# Shaping an antibody Fv around KhpA

One arginine, on a loop of the bacterial RNA-binding protein KhpA, lies where both chains of the starting antibody Fv meet it. To one side is an acidic patch facing mostly the heavy chain, and to the other an arginine-bearing helix facing the light chain. Every structure and binding effect here is computed, not measured.

Target sequence: MTEPSADVRVLIELIAKALVDAPDEVFVEQFDDGVIELEVAESDVGKVIGRQGRTARAFRSLLSAAGHRAHKRYTLEIIE

Starting Fv: VH: EVKLHQSGAELVNPGASVKISCKAPGYTSNRYIFEWVKQRPGHGLEWIGEIRPYKGKTNYNEKFKDKATFTADTSSNTAYMQLSSLTSDDSAVYYCAKGATFYWGQGTTVTVSS VL: DIELTQSPSSMYASLGERVTITCKASQDVLDELNWFQQKPGKSPKTLIYHAIWLDDGVPSRFSGSGSGQDYSLIISSLEFEDMGIYYCLQDLKKPFTFGGGTKLELK

Computed backbone of the complex, before any changes:
Amino acid sequence: MTEPSADVRVLIELIAKALVDAPDEVFVEQFDDGVIELEVAESDVGKVIGRQGRTARAFRSLLSAAGHRAHKRYTLEIIE
Amino acid sequence: EVKLHQSGAELVNPGASVKISCKAPGYTSNRYIFEWVKQRPGHGLEWIGEIRPYKGKTNYNEKFKDKATFTADTSSNTAYMQLSSLTSDDSAVYYCAKGATFYWGQGTTVTVSS
Amino acid sequence: DIELTQSPSSMYASLGERVTITCKASQDVLDELNWFQQKPGKSPKTLIYHAIWLDDGVPSRFSGSGSGQDYSLIISSLEFEDMGIYYCLQDLKKPFTFGGGTKLELK
């Protein structure tokens, strides 16, 4: 049985839109090598990073677990 | 997985330029990110920068921005790094790697003669 | 730039010994810390990504731990083939930076 493939681009996009004031300015791009770029409105960058980077750490933890399940190496880049 | 193939060793004169290639064979996608890394004999590893051919975007380590120039040919999934104005400090092994958490090519040795 | 300080710079160990190599970052790298092994004349090979995940095909005697600024690579029982130089890399913030390396030699 083939392991289901998680759509990590959609996952990151959905969570980011829930965290920001300008959800229509959230853009997520996934590269074939596992890099995930997250772009948000400049005023929302702090919301996706969080205090002491706590929110960004949560994003990265979720991606690494999803990647491990899928035998992929994901990394998050937050465009500032 | 992706297997990266780099061009062969180069012996060059000071002041010359060299262009190193890195090919990701067997793929039709141009959405790879190519990382470039320098390793000098007896020294550690230094990140030179990256190219994102799909986006036409490059990022250079400021230390190398006047030394290295990245280009790519998306139709052949090949990235290039040109090193200019070579000096003995440029003698090193140069690696390309697939982005994310790095899948390394075999390395290209550049030797700048004295 | 984020500095990575590896310790020790070199070490000797016996077959079957537990080996620990450390990597200290000058700031929190949010678990974006990777470990590589390089054998003489070869390119680096990824062992651990994202601090704790073992890359496919890497022997289970290797493991990674740590968070924040302090990370470790552990070899639970040293094998002859484990000789080489080990590097850490942070890929959180550009420019990406490597540790200075740890040369591992058999006694």
């Amino acid at each position: 049985m083939t392991e289901p493939s998680a759509d990590v681009r959609v996952l990151i996009e959905l969570i980011a839109k829930a965290l920001v004031d300008a959800p229509d300015e959230v853009f997520v791009e996934q590269f074939d090598d596992g890099v995930i770029e997250l772009e948000v409105a400049e005023s929302d960058v702090g919301k996706v990073i969080g205090r002491q980077g706590r929110t960004a750490r949560a994003f990265r933890s979720l991606l690494s677990a999803a990647g491990h399940r899928a035998h992929k190496r994901y990394t998050l880049e937050i465009i500032e | 997985e992706v297997k990266l193939h780099q061009s062969g060793a180069e012996l060059v004169n000071p002041g010359a330029s060299v262009k190193i290639s890195c090919k990701a064979p067997g793929y039709t996608s141009n959405r790879y990110i190519f990382e470039w890394v320098k390793q000098r004999p007896g020294h550690g590893l230094e990140w030179i920068g990256e190219i994102r051919p799909y986006k036409g975007k490059t990022n250079y380590n400021e230390k190398f921005k006047d030394k290295a120039t990245f280009t790519a040919d998306t139709s052949s999934n090949t990235a290039y790094m040109q090193l200019s104005s070579l000096t003995s400090d440029d003698s090193a092994v140069y690696y390309c790697a697939k982005g994310a958490t790095f899948y390394w090519g075999q390395g290209t040795t550049v030797t700048v003669s004295s | 730039d984020i500095e990575l300080t590896q310790s020790p710079s070199s070490m000797y160990a016996s077959l079957g010994e537990r080996v620990t190599i450390t990597c200290k970052a000058s700031q929190d790298v949010l678990d974006e810390l990777n470990w590589f092994q390089q054998k003489p004349g070869k390119s680096p090979k990824t062992l651990i990504y994202h601090a704790i995940w073992l890359d496919d095909g890497v022997p289970s005697r290797f493991s990674g731990s740590g968070s924040g600024q302090d990370y470790s690579l552990i070899i639970s029982s040293l094998e002859f083939e484990d000789m080489g130089i080990y590097y850490c890399l942070q890929d959180l913030k550009k420019p990406f930076t490597f540790g200075g390396g740890t040369k591992l030699e058999l006694k």

H: and L: mark the antibody's heavy and light chains, and residues without a prefix belong to KhpA, such as that arginine, Arg73. Numbering is sequential along each chain. Each candidate is built on the incumbent, the best design so far, and compared with it.

## L:L30M

L:Leu30, in CDR-L1, rests against Arg57 and Arg60 on the target helix. With methionine there, computed binding is about the same, and the incumbent stays. The new side chain keeps Arg57 and trades Arg60 for Gly53, suggesting that either nonpolar residue can cover this surface.

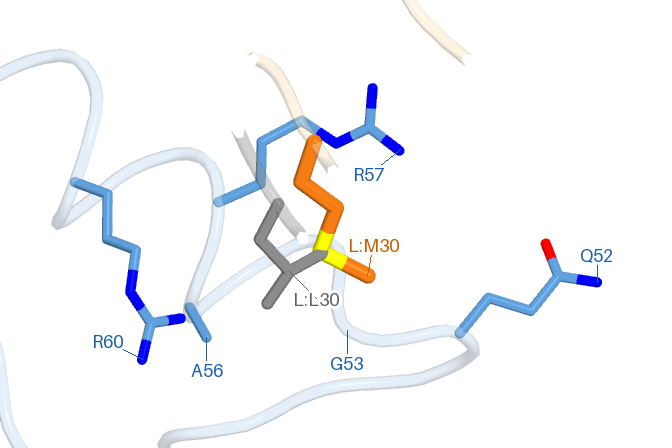
L:L30M near Gly53, Arg57 and Arg60, with the old side chain gray, the new one orange and target residues blue. Dashes in these pictures mark polar contacts in a single prediction; the text counts only contacts that most of the models share.

## H:A100H

H:Ala100, in CDR-H3, only grazes Asp33, Gly34, Val35, Arg73 and Thr75. The histidine candidate underperforms in silico and is dropped. It yields no reliable pose, but an imidazole ring may be too bulky for a spot with so many neighbors.

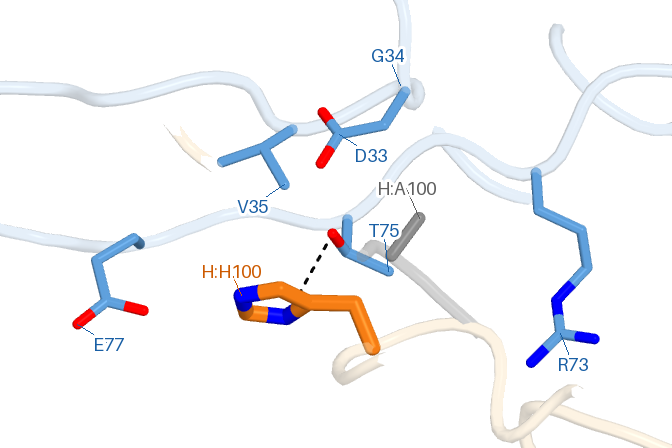
H:A100H among Asp33, Val35, Arg73 and Thr75.

## L:D55E

L:Asp55, in CDR-L2, forms a salt bridge with Arg73. Lengthening it to glutamate sends computed binding down, so aspartate stays. The complex cannot be modelled with confidence. Since the charge is unchanged, the carboxylate's reach may be what matters.

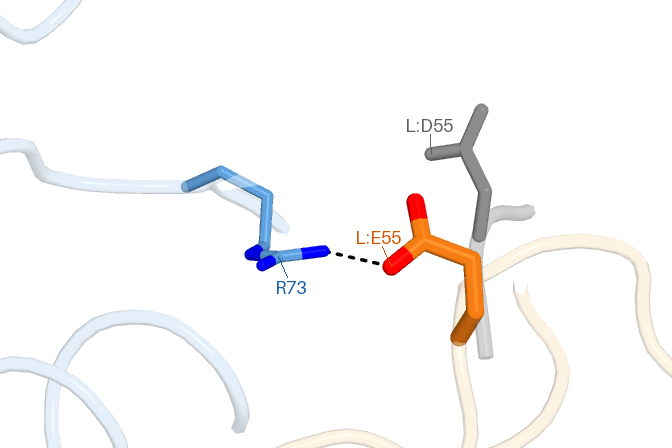
L:D55E beside Arg73.

## H:T101A

H:Thr101, in CDR-H3, lies against Arg73 and hydrogen-bonds to it through both backbone and side chain. The alanine candidate outperforms in silico and becomes the incumbent.

Alanine keeps the packing and the backbone bond, and neighboring H:Ala100 gains the same kinds of contact with Arg73. The threonine's side-chain bond disappears, as does one from H:Tyr103. A smaller residue perhaps lets the loop settle against the arginine, outweighing those losses.

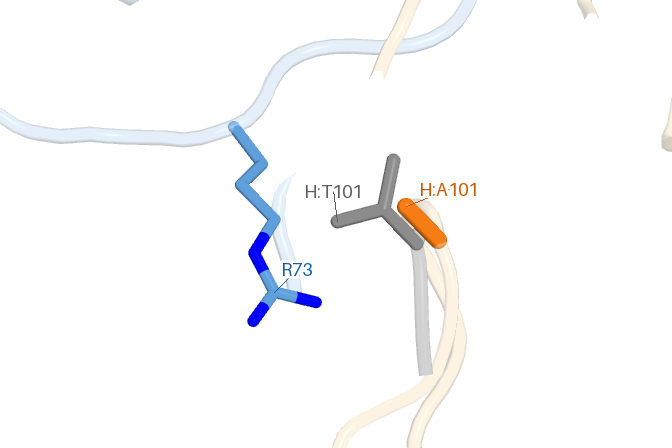
H:T101A beside Arg73.

## H:R31K/L:D91V

In the incumbent, H:Arg31 of CDR-H1 lies against Glu29 and Phe31, forms a salt bridge with Glu29, and hydrogen-bonds to the backbones of Gln30 and Asp32. L:Asp91, in CDR-L3, just brushes Thr75. Computed binding goes up sharply, and both swaps are carried forward.

Lysine preserves the arginine's contacts apart from Phe31, while valine remains marginal at Thr75. Elsewhere, H:Phe102 meets Arg73 and L:Tyr49 engages His68, while H:Gly99 and H:Ala100 lose backbone bonds to the target. Removing a partly buried charge could help, as could the lysine's fit, but neither swap can be credited alone.

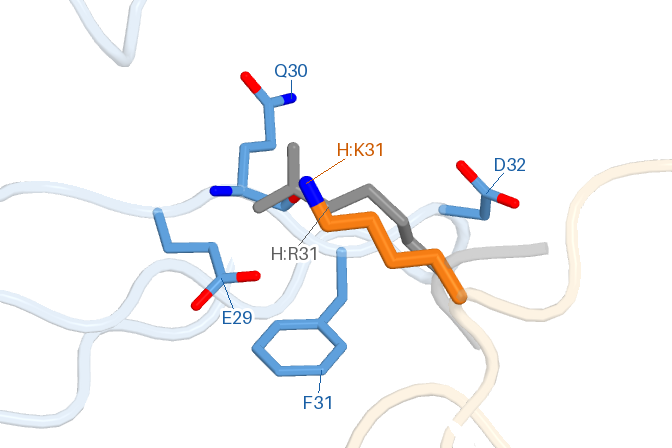
H:R31K along Glu29, Gln30, Phe31 and Asp32.

## H:K31E/H:R52L

H:Lys31 pairs with Glu29, and H:Arg52, in CDR-H2, pairs with Glu37 and Glu77. This candidate underperforms badly in silico and is discarded. No dependable pose emerges. Reversing one positive charge and removing another probably spoils the match to the acidic strands, though each swap's share is unknown.

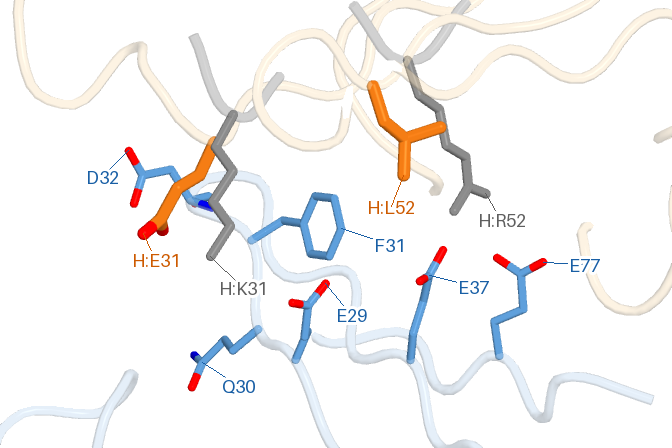
H:K31E/H:R52L facing Glu29, Glu37 and Glu77.

## H:F102Q

H:Phe102, in CDR-H3, leans on Arg73. Glutamine lowers computed binding, and the incumbent holds. It still touches Arg73, but the salt bridge from L:Asp56 to that arginine is lost, along with H:Lys31's packing against Glu29. A flexible amide may support the arginine less well than a flat, nonpolar ring.

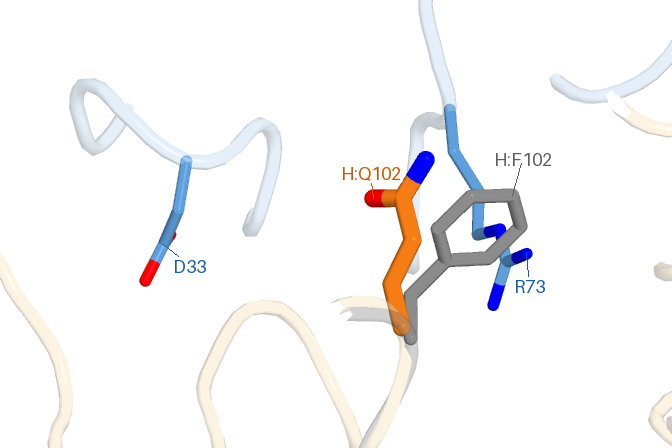
H:F102Q near Asp33 and Arg73.

## L:D31T

L:Asp31, in CDR-L1, makes a salt bridge with Arg57. With threonine, computed binding goes down steeply, so the swap is rejected. The pose is too uncertain to read, but a neutral hydroxyl is presumably a poor substitute for a carboxylate opposite this basic helix.

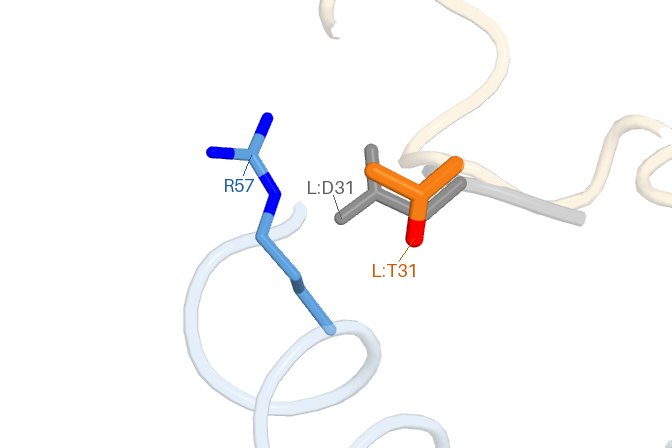
L:D31T beside Arg57.

## H:Y32Q

H:Tyr32, in CDR-H1, now makes only glancing contact with Asp33. Glutamine outperforms it in silico, giving a new incumbent.

The glutamine merely skims Asp32. H:Arg52 gains packing against Phe31, while H:Ile33 loses its backbone bond to Asp33 and H:Lys55 its salt bridge to Glu37. These contacts do not readily explain the gain.

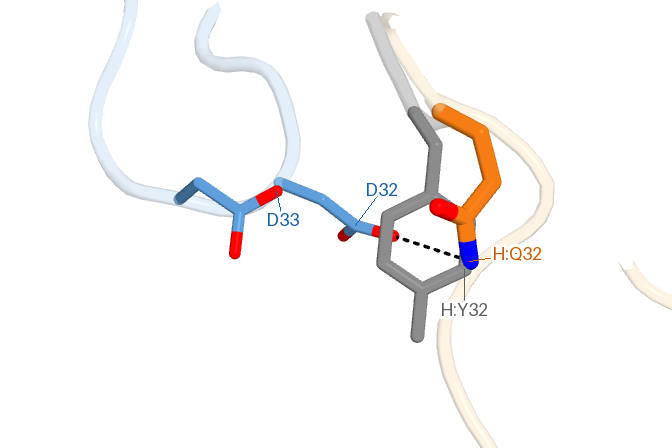
H:Y32Q near Asp32 and Asp33.

## L:D28E

L:Asp28, in CDR-L1, also forms a salt bridge with Arg57. The glutamate candidate underperforms by a wide margin in silico and is set aside.

Glutamate finds no lasting partner on the target, and nearby L:Leu30 loses Arg60. Heavy-chain contacts also shuffle, with H:Lys98 losing its salt bridge to Asp33 and H:Lys55 regaining Glu37. The extra methylene probably carries the charge out of position, so even a conservative swap can be costly.

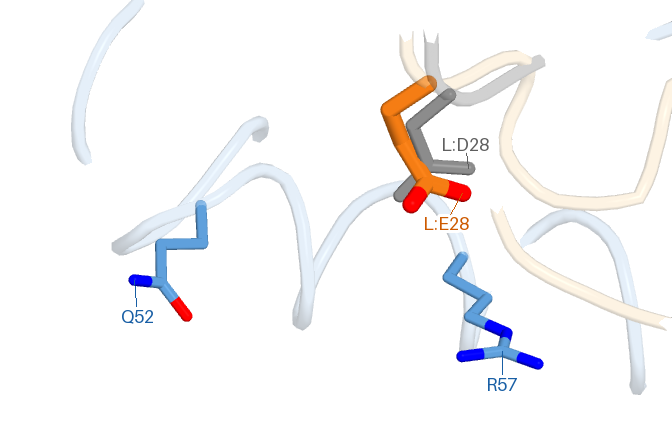
L:D28E near Gln52 and Arg57.

## H:Y54S

H:Tyr54, in CDR-H2, has no persistent contact with KhpA. Serine leaves computed binding essentially level, and the incumbent is retained. It does not engage the target either, and although L:Tyr49 loses its packing against His68, the position seems to matter little.

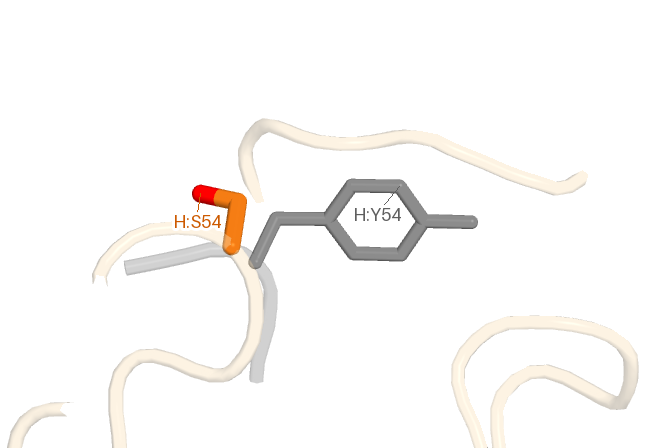
H:Y54S, with no target residue close enough to draw.

## H:K31L

In the incumbent, H:Lys31 forms a salt bridge with Glu29, touches Phe31 and shares a backbone hydrogen bond with Asp32. Computed binding falls heavily with leucine, so lysine stays.

Leucine lies against Glu29 and Phe31 and keeps the backbone bond, but cannot form the salt bridge. H:Lys98 also loses its bridge to Asp33, which now has the similarly charged H:Glu35 nearby. This lone swap suggests that position 31 needs positive charge, consistent with the earlier candidate carrying glutamate there.

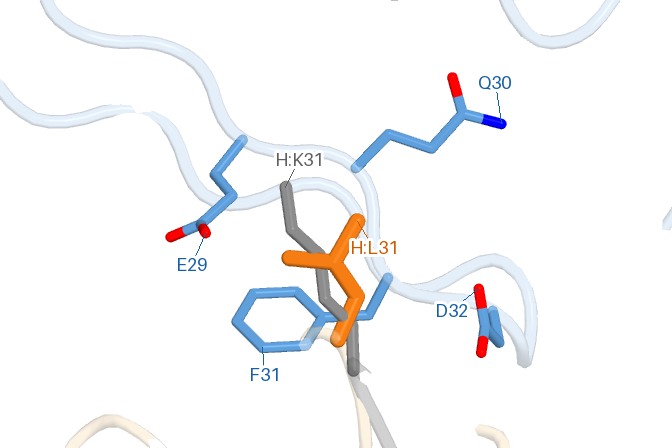
H:K31L along Glu29, Gln30, Phe31 and Asp32.

## H:F102Y

This swap adds a hydroxyl to the H:Phe102 ring that rests on Arg73. The candidate underperforms in silico and is not kept. Tyrosine maintains the packing, but L:Tyr49 loses its hydrogen bond to Arg73. Taken with the glutamine result, this suggests that a polar group here disturbs the arginine's other partners.

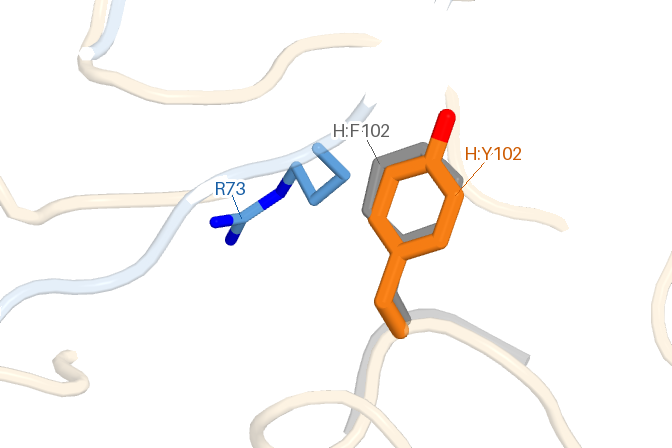
H:F102Y beside Arg73.

## H:F102Q/L:L30M

Two earlier swaps are combined, replacing H:Phe102 at Arg73 and L:Leu30 at Arg57 and Arg60. Computed binding goes down, leaving the incumbent in place.

Methionine touches Gly53, Arg57 and Arg60, and glutamine still meets Arg73, but L:Tyr49 and L:Asp56 lose their polar links to Arg73. The separate results point to glutamine as the likely cause.

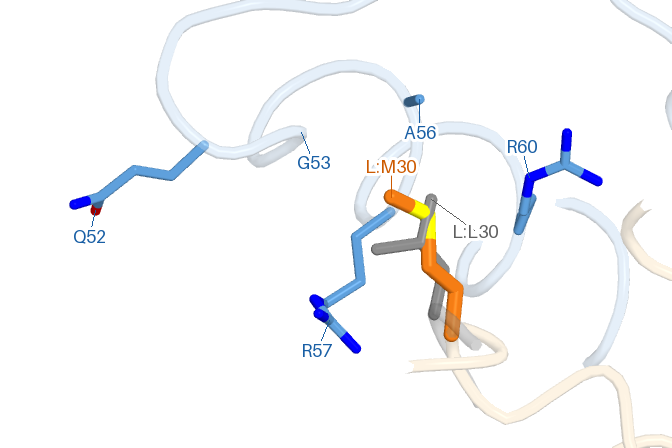
L:L30M near Gly53, Arg57 and Arg60.

## H:S29Y

H:Ser29, in CDR-H1, hydrogen-bonds to Asp32. Tyrosine underperforms in silico, and serine is retained. The ring makes no stable target contact. H:Lys55 regains Glu37, but L:Tyr49 and L:Asp56 lose their polar links to Arg73. Tyrosine probably cannot place its hydroxyl where serine does, and its bulk may shift the pose.

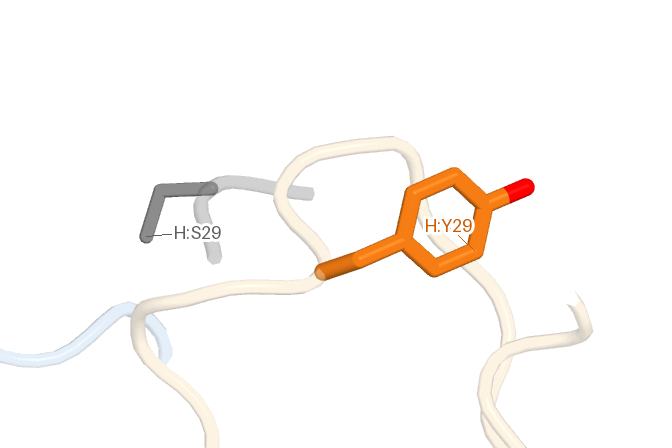
H:S29Y, with the old binder laid onto the new pose and no target residue close enough to draw.

## The resulting design

The best design carries H:R31K/H:Y32Q/H:T101A/L:D91V. It far outperforms the starting Fv in silico, and its interface is modelled with confidence.

Final Fv: VH: EVKLHQSGAELVNPGASVKISCKAPGYTSNKQIFEWVKQRPGHGLEWIGEIRPYKGKTNYNEKFKDKATFTADTSSNTAYMQLSSLTSDDSAVYYCAKGAAFYWGQGTTVTVSS VL: DIELTQSPSSMYASLGERVTITCKASQDVLDELNWFQQKPGKSPKTLIYHAIWLDDGVPSRFSGSGSGQDYSLIISSLEFEDMGIYYCLQVLKKPFTFGGGTKLELK

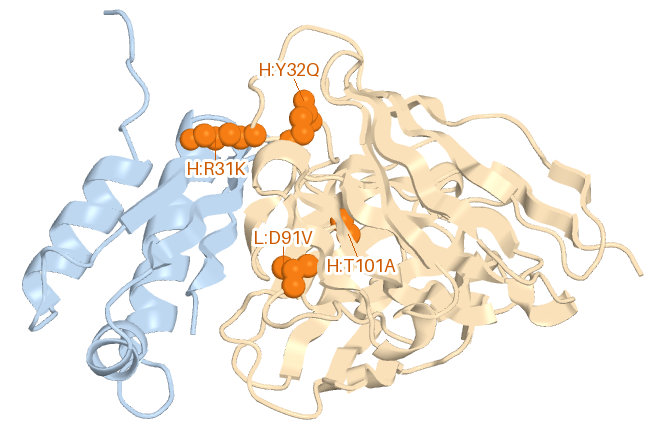
The whole final complex, with KhpA pale blue, the Fv pale orange and side chains that differ from the start as orange spheres.

## What KhpA wants from a binder

The predictions favor positive charge opposite the acidic patch. H:Lys31 at Glu29 has the clearest support. H:Arg52, H:Lys55, H:Lys98 and L:Lys94 make further salt bridges in the model, and the small H:Ser29 suits Asp32.

Opposite the helix, they favor aspartates at L:28 and L:31 for Arg57, with leucine or methionine at L:30. L:Glu32 pairs with Arg60, and L:Tyr49, L:His50 and L:Trp53 cover the stretch around Ser64 and His68, although these residues were never varied.

Around Arg73, the predicted preference is for alanines at H:100 and H:101, phenylalanine at H:102 and aspartate at L:55, with L:Tyr49 and L:Asp56 completing the enclosure. Glutamine at H:32 is also favored, for unclear reasons.

The predictions argue against removing charges that pair with the target, lengthening L:Asp28 or L:Asp55, adding bulk at H:29 or H:100, and placing a polar group at H:102.